# Swap by swap: a nanobody against a DUF771 protein

The target was the DUF771 domain-containing protein from Limosilactobacillus fermentum.

Target sequence: MMNKHKKHGGNEVLIELSESDYRRIAAELQPYLGQQPGVGWLRLADARPGLFANKSPTWIRTFIFDEFPEINIESGSEEAWVMNAHGKGKATQVYVPRARKWLDDHFDEIDWDAKL

Starting nanobody, numbered sequentially along the chain: QVQLQESGGGLVQAGGSLRLSCAASGSISRIDFMGWYRQAPGKQRELVAVIPGGDINYADSVKGRFTISRDNAKNTVYLQMDSLRPEDTAVYYCNAIIGGDPDGSYWGQGTQVTVSS

Backbone model:
């Protein structure tokens, strides 16, 4: 609908909305900000086709996330690119620039034919 | 090059509060992640709170007591630490991932937090 969203009435240049004072009004806006993927991040479901050859989430967790614990953000490693690797009430997300490079570099260490 | 500068650490009594700040400066194209980790003596570094790589994430041990927030205009992340306990004693490190940067990831030098009983 909008937007590509951009312009509203002319006095909202600074504040995207329109919408705009709105943030103090509601804790409602905080969940939207906290639920949106950050720049460079995808939820696991959206990352499956481009990064994981469309393997299932269970496959990815079993044969990639569990096998390489250093990729988890919780590790503090320079190689980390996965947040909430097992979900557990929080969305699993991957940082795409690092994931792409890491998966390319480790392509032969992953058994892409593995079966659950 | 990007530099991260932490501040706000110190000595505090149990039950007290501290607020850590981490300011990023330099050639900052895009910040894709900022967060806080900590390392107590003799222990491995652990995640404390991150924002955002998506949802804000807290370690279970700090949930409800610590609040992470970010000021994008200042490229600064904050960690408000309330109801501090002696087990929160550690060096606290800021981390940022800068999109488009070949080096990718930057860490501060750390700030000591000591909580006495």
């Amino acid at each position: 609908m909008m937007n590509k969203h951009k312009k509203h009435g002319g006095n909202e240049v600074l504040i995207e909305l329109s919408e705009s004072d709105y943030r103090r009004i509601a804790a409602e806006l905080q969940p939207y900000l906290g639920q949106q993927p950050g720049v460079g991040w995808l939820r696991l479901a959206d990352a499956r086709p481009g990064l994981f050859a469309n393997k299932s989430p269970t496959w990815i967790r079993t044969f990639i996330f569990d096998e390489f614990p250093e990729i988890n953000i919780e590790s503090g490693s320079e190689e980390a690119w996965v947040m909430n690797a097992h979900g557990k009430g929080k969305a699993t997300q991957v940082y795409v620039p690092r994931a792409r490079k890491w998966l390319d570099d480790h392509f032969d260490e992953i058994d892409w034919d593995a079966k659950l | 090059q990007v530099q991260l500068q932490e501040s706000g650490g110190g000595l505090v009594q149990a039950g007290g509060s501290l607020r850590l700040s981490c300011a990023a400066s330099g050639s900052i194209s895009r910040i894709d992640f900022m967060g806080w980790y900590r390392q107590a003596p003799g222990k491995q570094r652990e995640l404390v709170a991150v924002i955002p790589g998506g949802d804000i994430n807290y370690a279970d041990s700090v949930k409800g007591r610590f609040t992470i927030s970010r000021d994008n205009a200042k490229n600064t992340v904050y960690l408000q630490m309330d109801s501090l306990r002696p087990e929160d004693t550690a060096v606290y490190y800021c981390n940022a991932i800068i999109g488009g940067d070949p080096d990718g990831s930057y860490w501060g030098q750390g700030t000591q937090v000591t909580v006495s009983s």

All structures and outcomes described here were computed predictions, not laboratory measurements.

## Trial 1: Gly53→Asp

The binder's Gly53, in CDR2, only grazed target Gly38. Swapping it for aspartate was predicted to be deleterious, and the starting design remained the incumbent. The variant could not be placed reliably on the target, so no contacts explained the loss.

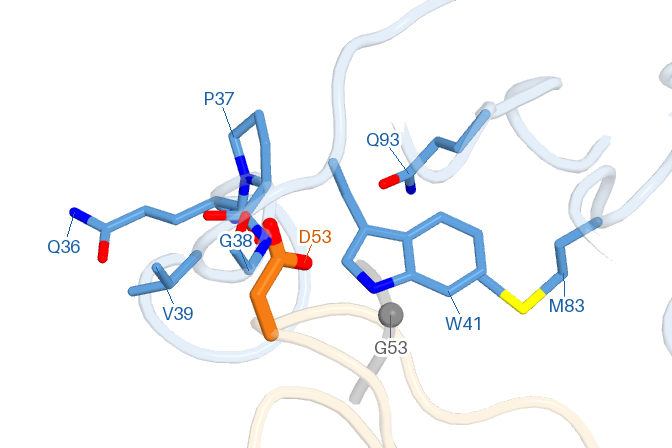
Gly53→Asp overlaid on the earlier pose, with the old residue gray, the new one orange and target residues, including Gly38 and Trp41, blue. These views use one predicted model apiece and draw its polar contacts as dashes; the discussion ignores those that don't recur across predictions.

## Trial 2: Phe33→Tyr

Phe33, in the binder's CDR1, rested against target Trp41 and Ile73. The tyrosine variant scored below the incumbent. Its ring kept both partners, which suggested that the added hydroxyl was poorly accommodated on this hydrophobic patch.

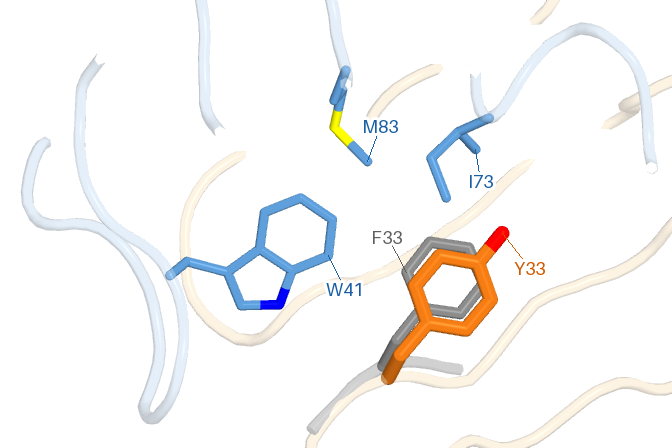
Phe33→Tyr beside target Trp41, Ile73 and Met83.

## Trial 3: Asp55→Tyr + Asn57→Ser

In CDR2, Asp55 formed a salt bridge with target Arg43, while Asn57 touched target Met83 and hydrogen-bonded to Asn84. Predicted affinity fell when both were swapped. Tyr55 lay against target Met83 and Lys90, and Ser57 kept only the bond to Asn84. Losing the salt bridge may have mattered, but the two effects could not be separated.

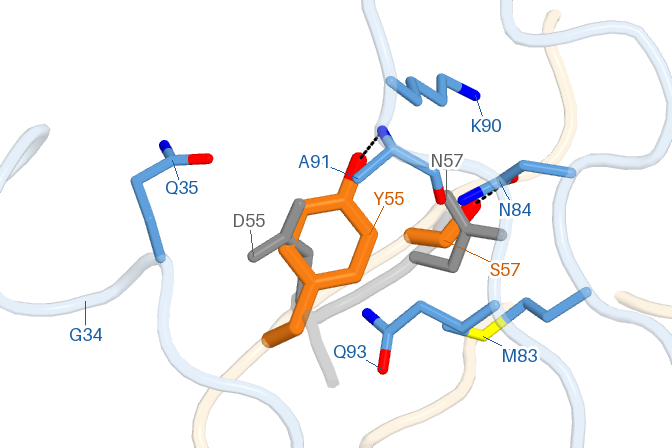
Asp55→Tyr + Asn57→Ser near target Met83, Asn84 and Lys90.

## Trial 4: Pro52→Leu

Pro52 of CDR2 made only glancing contact with target Trp41. Leucine was predicted to be beneficial and was carried forward.

Leu52 nestled against target Trp41, Met83 and Gln93, its longer side chain probably covering nonpolar surface that proline covered poorly. The pose also shifted. Binder Asp32 traded its bonds to target Trp41 and Tyr95 for one to the Val39 backbone, binder Ile97 reached Trp41, and the backbone of binder Ile98 bonded to Tyr95.

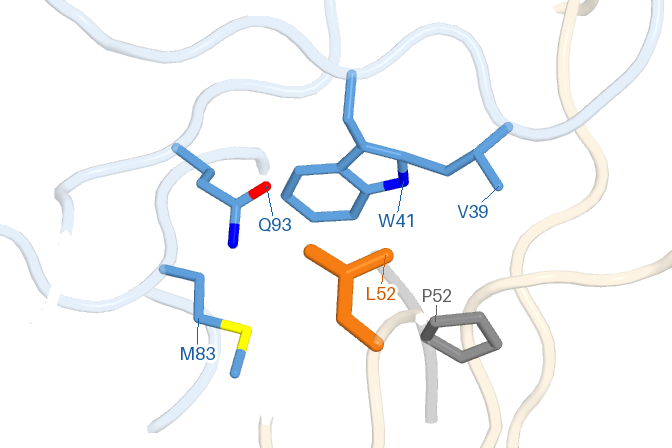
Pro52→Leu with target Val39, Trp41, Met83 and Gln93.

## Trial 5: Asp32→Tyr + Leu52→Val

Asp32 in CDR1 hydrogen-bonded to the backbone of target Val39, and Leu52 contacted target Trp41, Met83 and Gln93. Together these swaps were expected to reduce affinity greatly. Tyr32 spread over target Val39, Gly40 and Tyr95, but Val52 fell short of Gln93, and the binder's Ile98 and Gly100 lost their backbone bonds to Tyr95. Either the shorter valine or crowding of CDR3 by tyrosine could have been responsible.

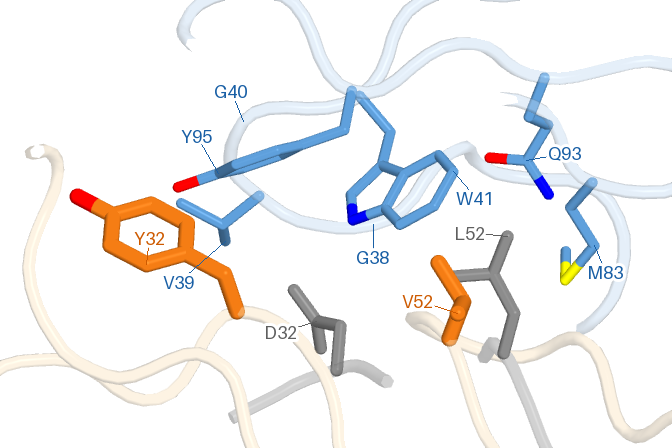
Asp32→Tyr + Leu52→Val among target Val39, Trp41, Met83 and Tyr95.

## Trial 6: Val50→Phe

Val50 in CDR2 lightly brushed target Ile73 and Met83. With phenylalanine there, predicted affinity fell sharply. The ring settled on Met83, but binder Phe33 lost target Trp41, Leu52 lost target Gln93, and Ile56 lost its backbone bond to target Lys90. The extra bulk apparently pushed its neighbours out of place.

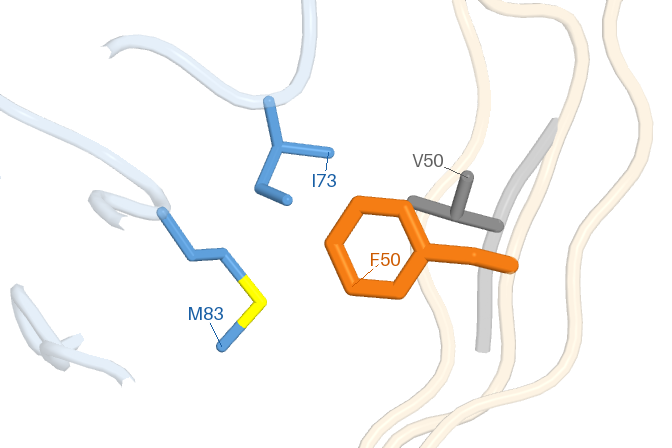
Val50→Phe next to target Ile73 and Met83.

## Trial 7: Asp55→Asn

In the incumbent, Asp55 hydrogen-bonded to target Gln93. Asparagine was predicted to be strongly deleterious. It bonded instead to the backbone of target Gln36, and binder Ile97 left target Trp41. Because the two side chains are similar in size, the lost charge or altered hydrogen bonding was the likely cause.

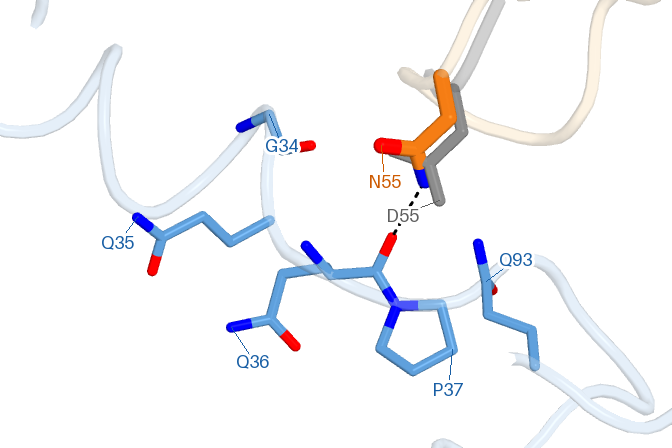
Asp55→Asn near target Gln36 and Gln93, with the old binder overlaid on the new pose.

## Trial 8: Phe33→Tyr + Ile98→Leu

Phe33 now touched target Trp41, Ile73 and Met83, while Ile98 in CDR3 bonded through its backbone to target Tyr95. This pair of swaps scored below the incumbent. Leu98 preserved the backbone bond, but Tyr33 lacked the Met83 contact and binder Ile97 lost Trp41. Tyrosine was the likelier cause, given trial 2, although leucine was never tested alone.

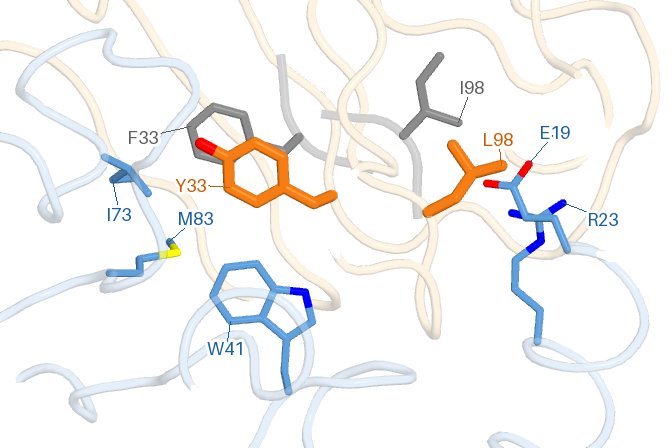
Phe33→Tyr + Ile98→Leu with target residues including Trp41, Ile73 and Met83.

## Trial 9: Ser105→Tyr

Ser105 in CDR3 scarcely reached target Arg98. The swap to tyrosine was predicted to be neutral and was not kept. Tyr105 leaned on target Ala80, Tyr95 and Arg98 and hydrogen-bonded to the Ala80 backbone. Why these additions brought no clear gain was not evident from the contacts.

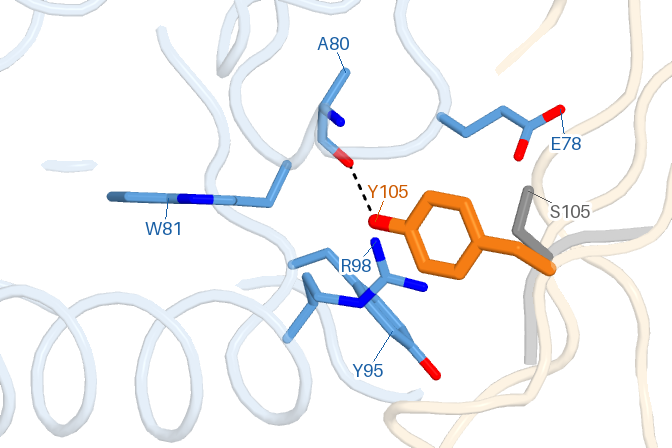
Ser105→Tyr alongside target Ala80, Tyr95 and Arg98.

## Trial 10: Phe33→Leu

The binder's Phe33 spanned target Trp41, Ile73 and Met83. Replacing it with leucine was expected to reduce affinity. Leu33 held on to Trp41 alone. Taken with the tyrosine results, this suggested that the site preferred a broad, wholly nonpolar ring.

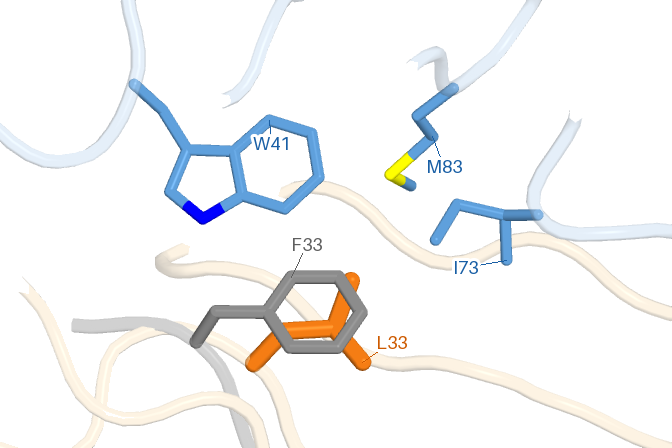
Phe33→Leu beside target Trp41, Ile73 and Met83.

## Trial 11: Asp55→Glu

Binder Asp55, bonded to target Gln93, was lengthened to glutamate. Predicted affinity was essentially unchanged, so aspartate stayed. Glu55 lay along target Met83 and Lys90 and hydrogen-bonded to Asn84. Binder Ile97 lost target Trp41 here too, so the missing negative charge seemed a better explanation for trial 7 than that contact.

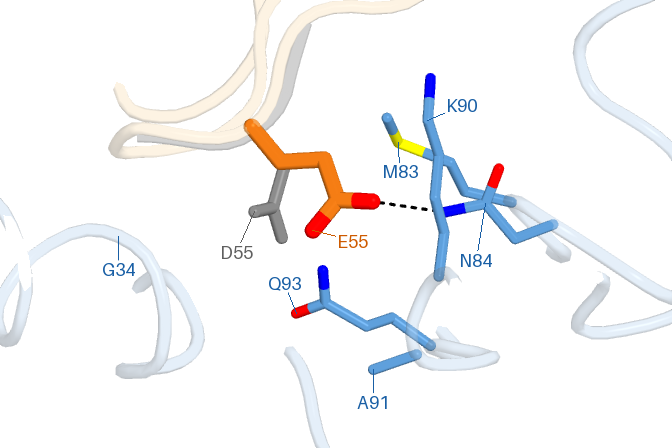
Asp55→Glu near target Met83, Asn84 and Lys90, with the old binder superposed on the new pose.

## Trial 12: Leu52→Asp + Gly100→Asn

Leu52 sat against target Trp41, Met83 and Gln93, and the backbone of Gly100 in CDR3 bonded to target Tyr95. The double swap scored far below the incumbent. No dependable pose emerged. Burying a charge in place of leucine was plausibly costly, but asparagine might also have strained CDR3.

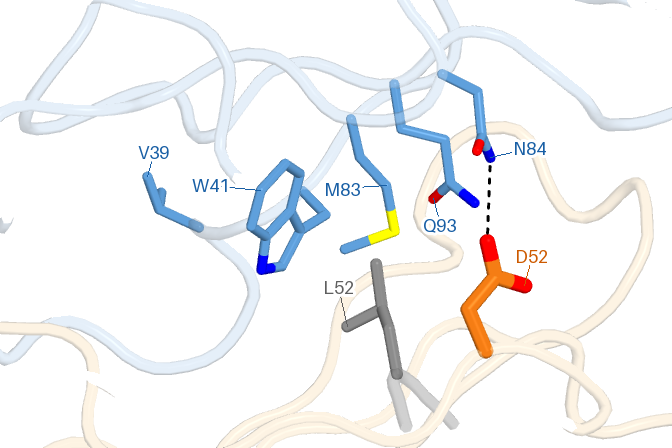
Leu52→Asp with target Trp41, Met83 and Gln93.

## Trial 13: Asn57→Leu + Gly100→Tyr

Asn57 touched target Met83 and hydrogen-bonded to Asn84 and Lys90, while Gly100 offered its backbone to target Tyr95. Predicted affinity rose, and both swaps entered the incumbent.

Leu57 gave up the polar bonds and fitted against target Ile73, Glu74 and Met83. Tyr100 covered target Val39, Gly40 and Pro97. Binder Gly99 gained a backbone bond to Tyr95 as positions 98 and 100 lost theirs, and Ser105 bonded to target Arg98. Greater burial of nonpolar surface probably helped, though neither swap could be credited alone.

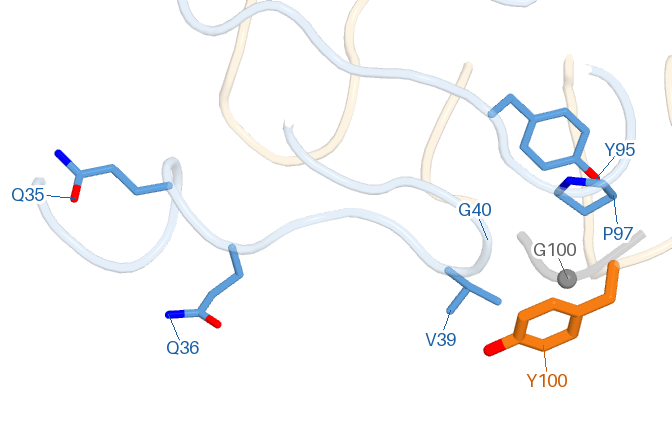
Gly100→Tyr with target Val39, Gly40, Tyr95 and Pro97.

## Trial 14: Asp55→Asn

Asp55 still bonded to target Gln93 in the new incumbent. In this setting, asparagine was expected to reduce affinity severely. The variant's placement was too uncertain to interpret, but the outcome again fitted a preference for negative charge.

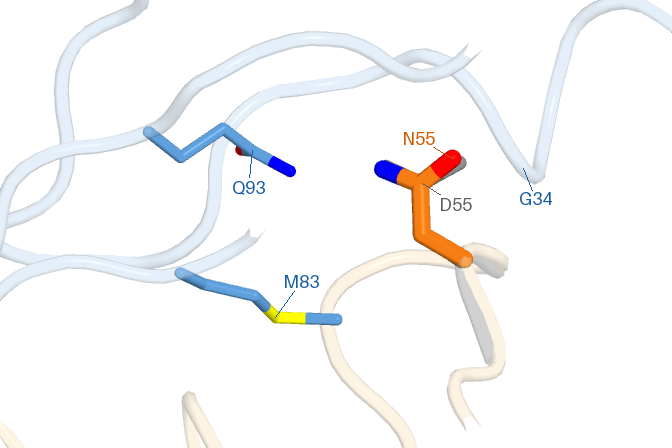
Asp55→Asn overlaid on the earlier pose, near target Gly34, Met83 and Gln93.

## Trial 15: Asp55→Asn + Leu57→Asn

Asp55 bonded to target Gln93, and Leu57 contacted target Ile73, Glu74 and Met83. Changing both to asparagine was predicted to be deleterious. Asn55 only skimmed Met83 and Gln93, while Asn57 recovered its bonds to target Asn84 and Lys90. Those bonds may have made the loss milder than in trial 14.

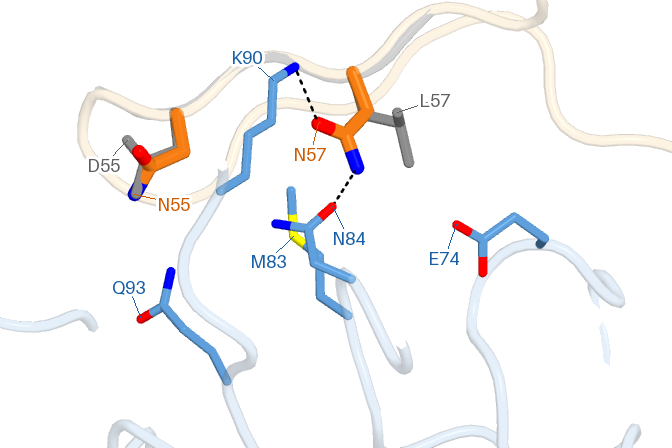
Asp55→Asn + Leu57→Asn near target Met83, Asn84, Lys90 and Gln93, with the old binder overlaid on the new pose.

## Trial 16: Gly104→Asp

Gly104 in CDR3 had marginal contact with target Arg98. Predicted affinity fell steeply with aspartate. Asp104 found no stable partner and the pose shifted, separating binder Pro102 from target Lys101 and breaking the bonds from Ser105 to target Arg98 and from Trp107 to target Glu78. Glycine's backbone freedom may have been needed to shape the loop.

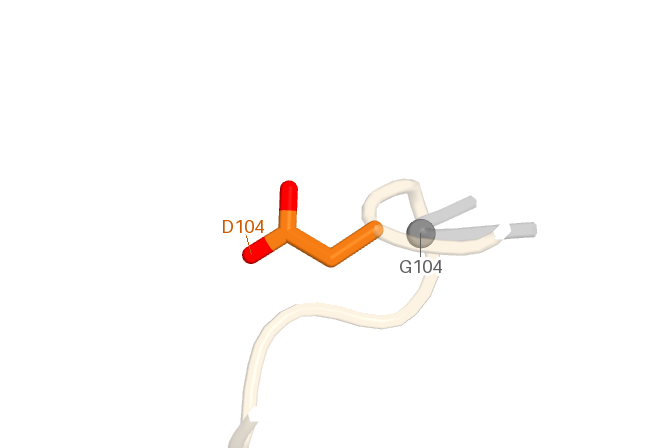
Gly104→Asp, with no target residue near enough to show.

## Trial 17: Arg30→Ser + Leu52→Pro

Arg30 in CDR1 bonded to the backbone of target Pro37 and lay on Val39, while Leu52 met target Trp41, Met83 and Gln93. The variant scored far below the incumbent. Ser30 hardly reached Val39, Pro52 missed Gln93, and binder Phe33 lost Trp41. Undoing trial 4 probably contributed, while the serine's share remained unknown.

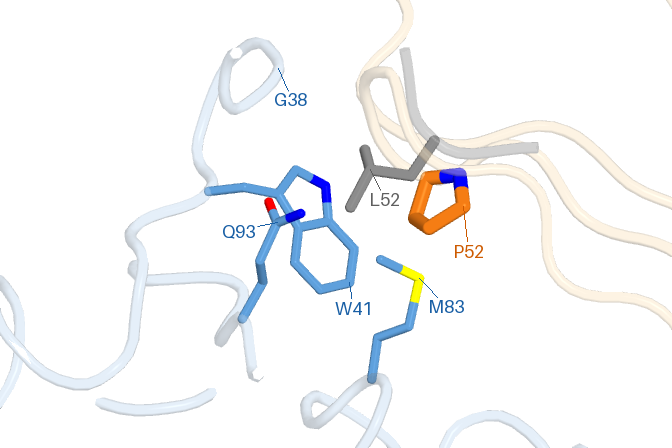
Leu52→Pro beside target Gly38, Trp41, Met83 and Gln93.

## The final design

The best design carried Pro52→Leu + Asn57→Leu + Gly100→Tyr. It scored far above the starting nanobody, and its interface was predicted with moderate confidence.

Final sequence: QVQLQESGGGLVQAGGSLRLSCAASGSISRIDFMGWYRQAPGKQRELVAVILGGDILYADSVKGRFTISRDNAKNTVYLQMDSLRPEDTAVYYCNAIIGYDPDGSYWGQGTQVTVSS

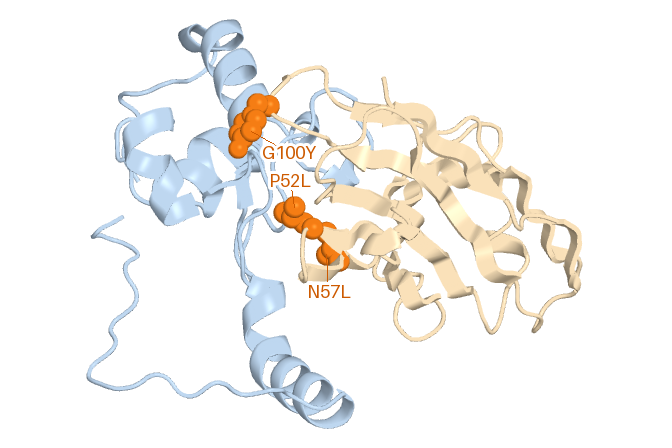
The final complex, with the target pale blue, the binder pale orange and the side chains changed from the start as orange spheres.

## What this target wants from a binder

The predictions favored well-fitted hydrophobic side chains over target Trp41, Ile73 and Met83: phenylalanine at binder position 33, leucine at 52 and a small valine at 50. As a pair, Leu57 and Tyr100 extended that coverage, the latter onto target Val39 and Pro97.

Around this core, they favored an acidic residue at binder position 55 and glycine at 104, with the CDR3 backbone bonded to target Tyr95. The binder's framework residues Tyr37, Arg45, Leu47 and Trp107 engaged the target between Ile73 and Glu78, but were never varied.

The predictions argued against a hydroxyl or a smaller side chain at 33, bulk at 50, aspartate at 53 or 104, and loss of charge at 55. Every paired swap that removed Leu52 also fared much worse.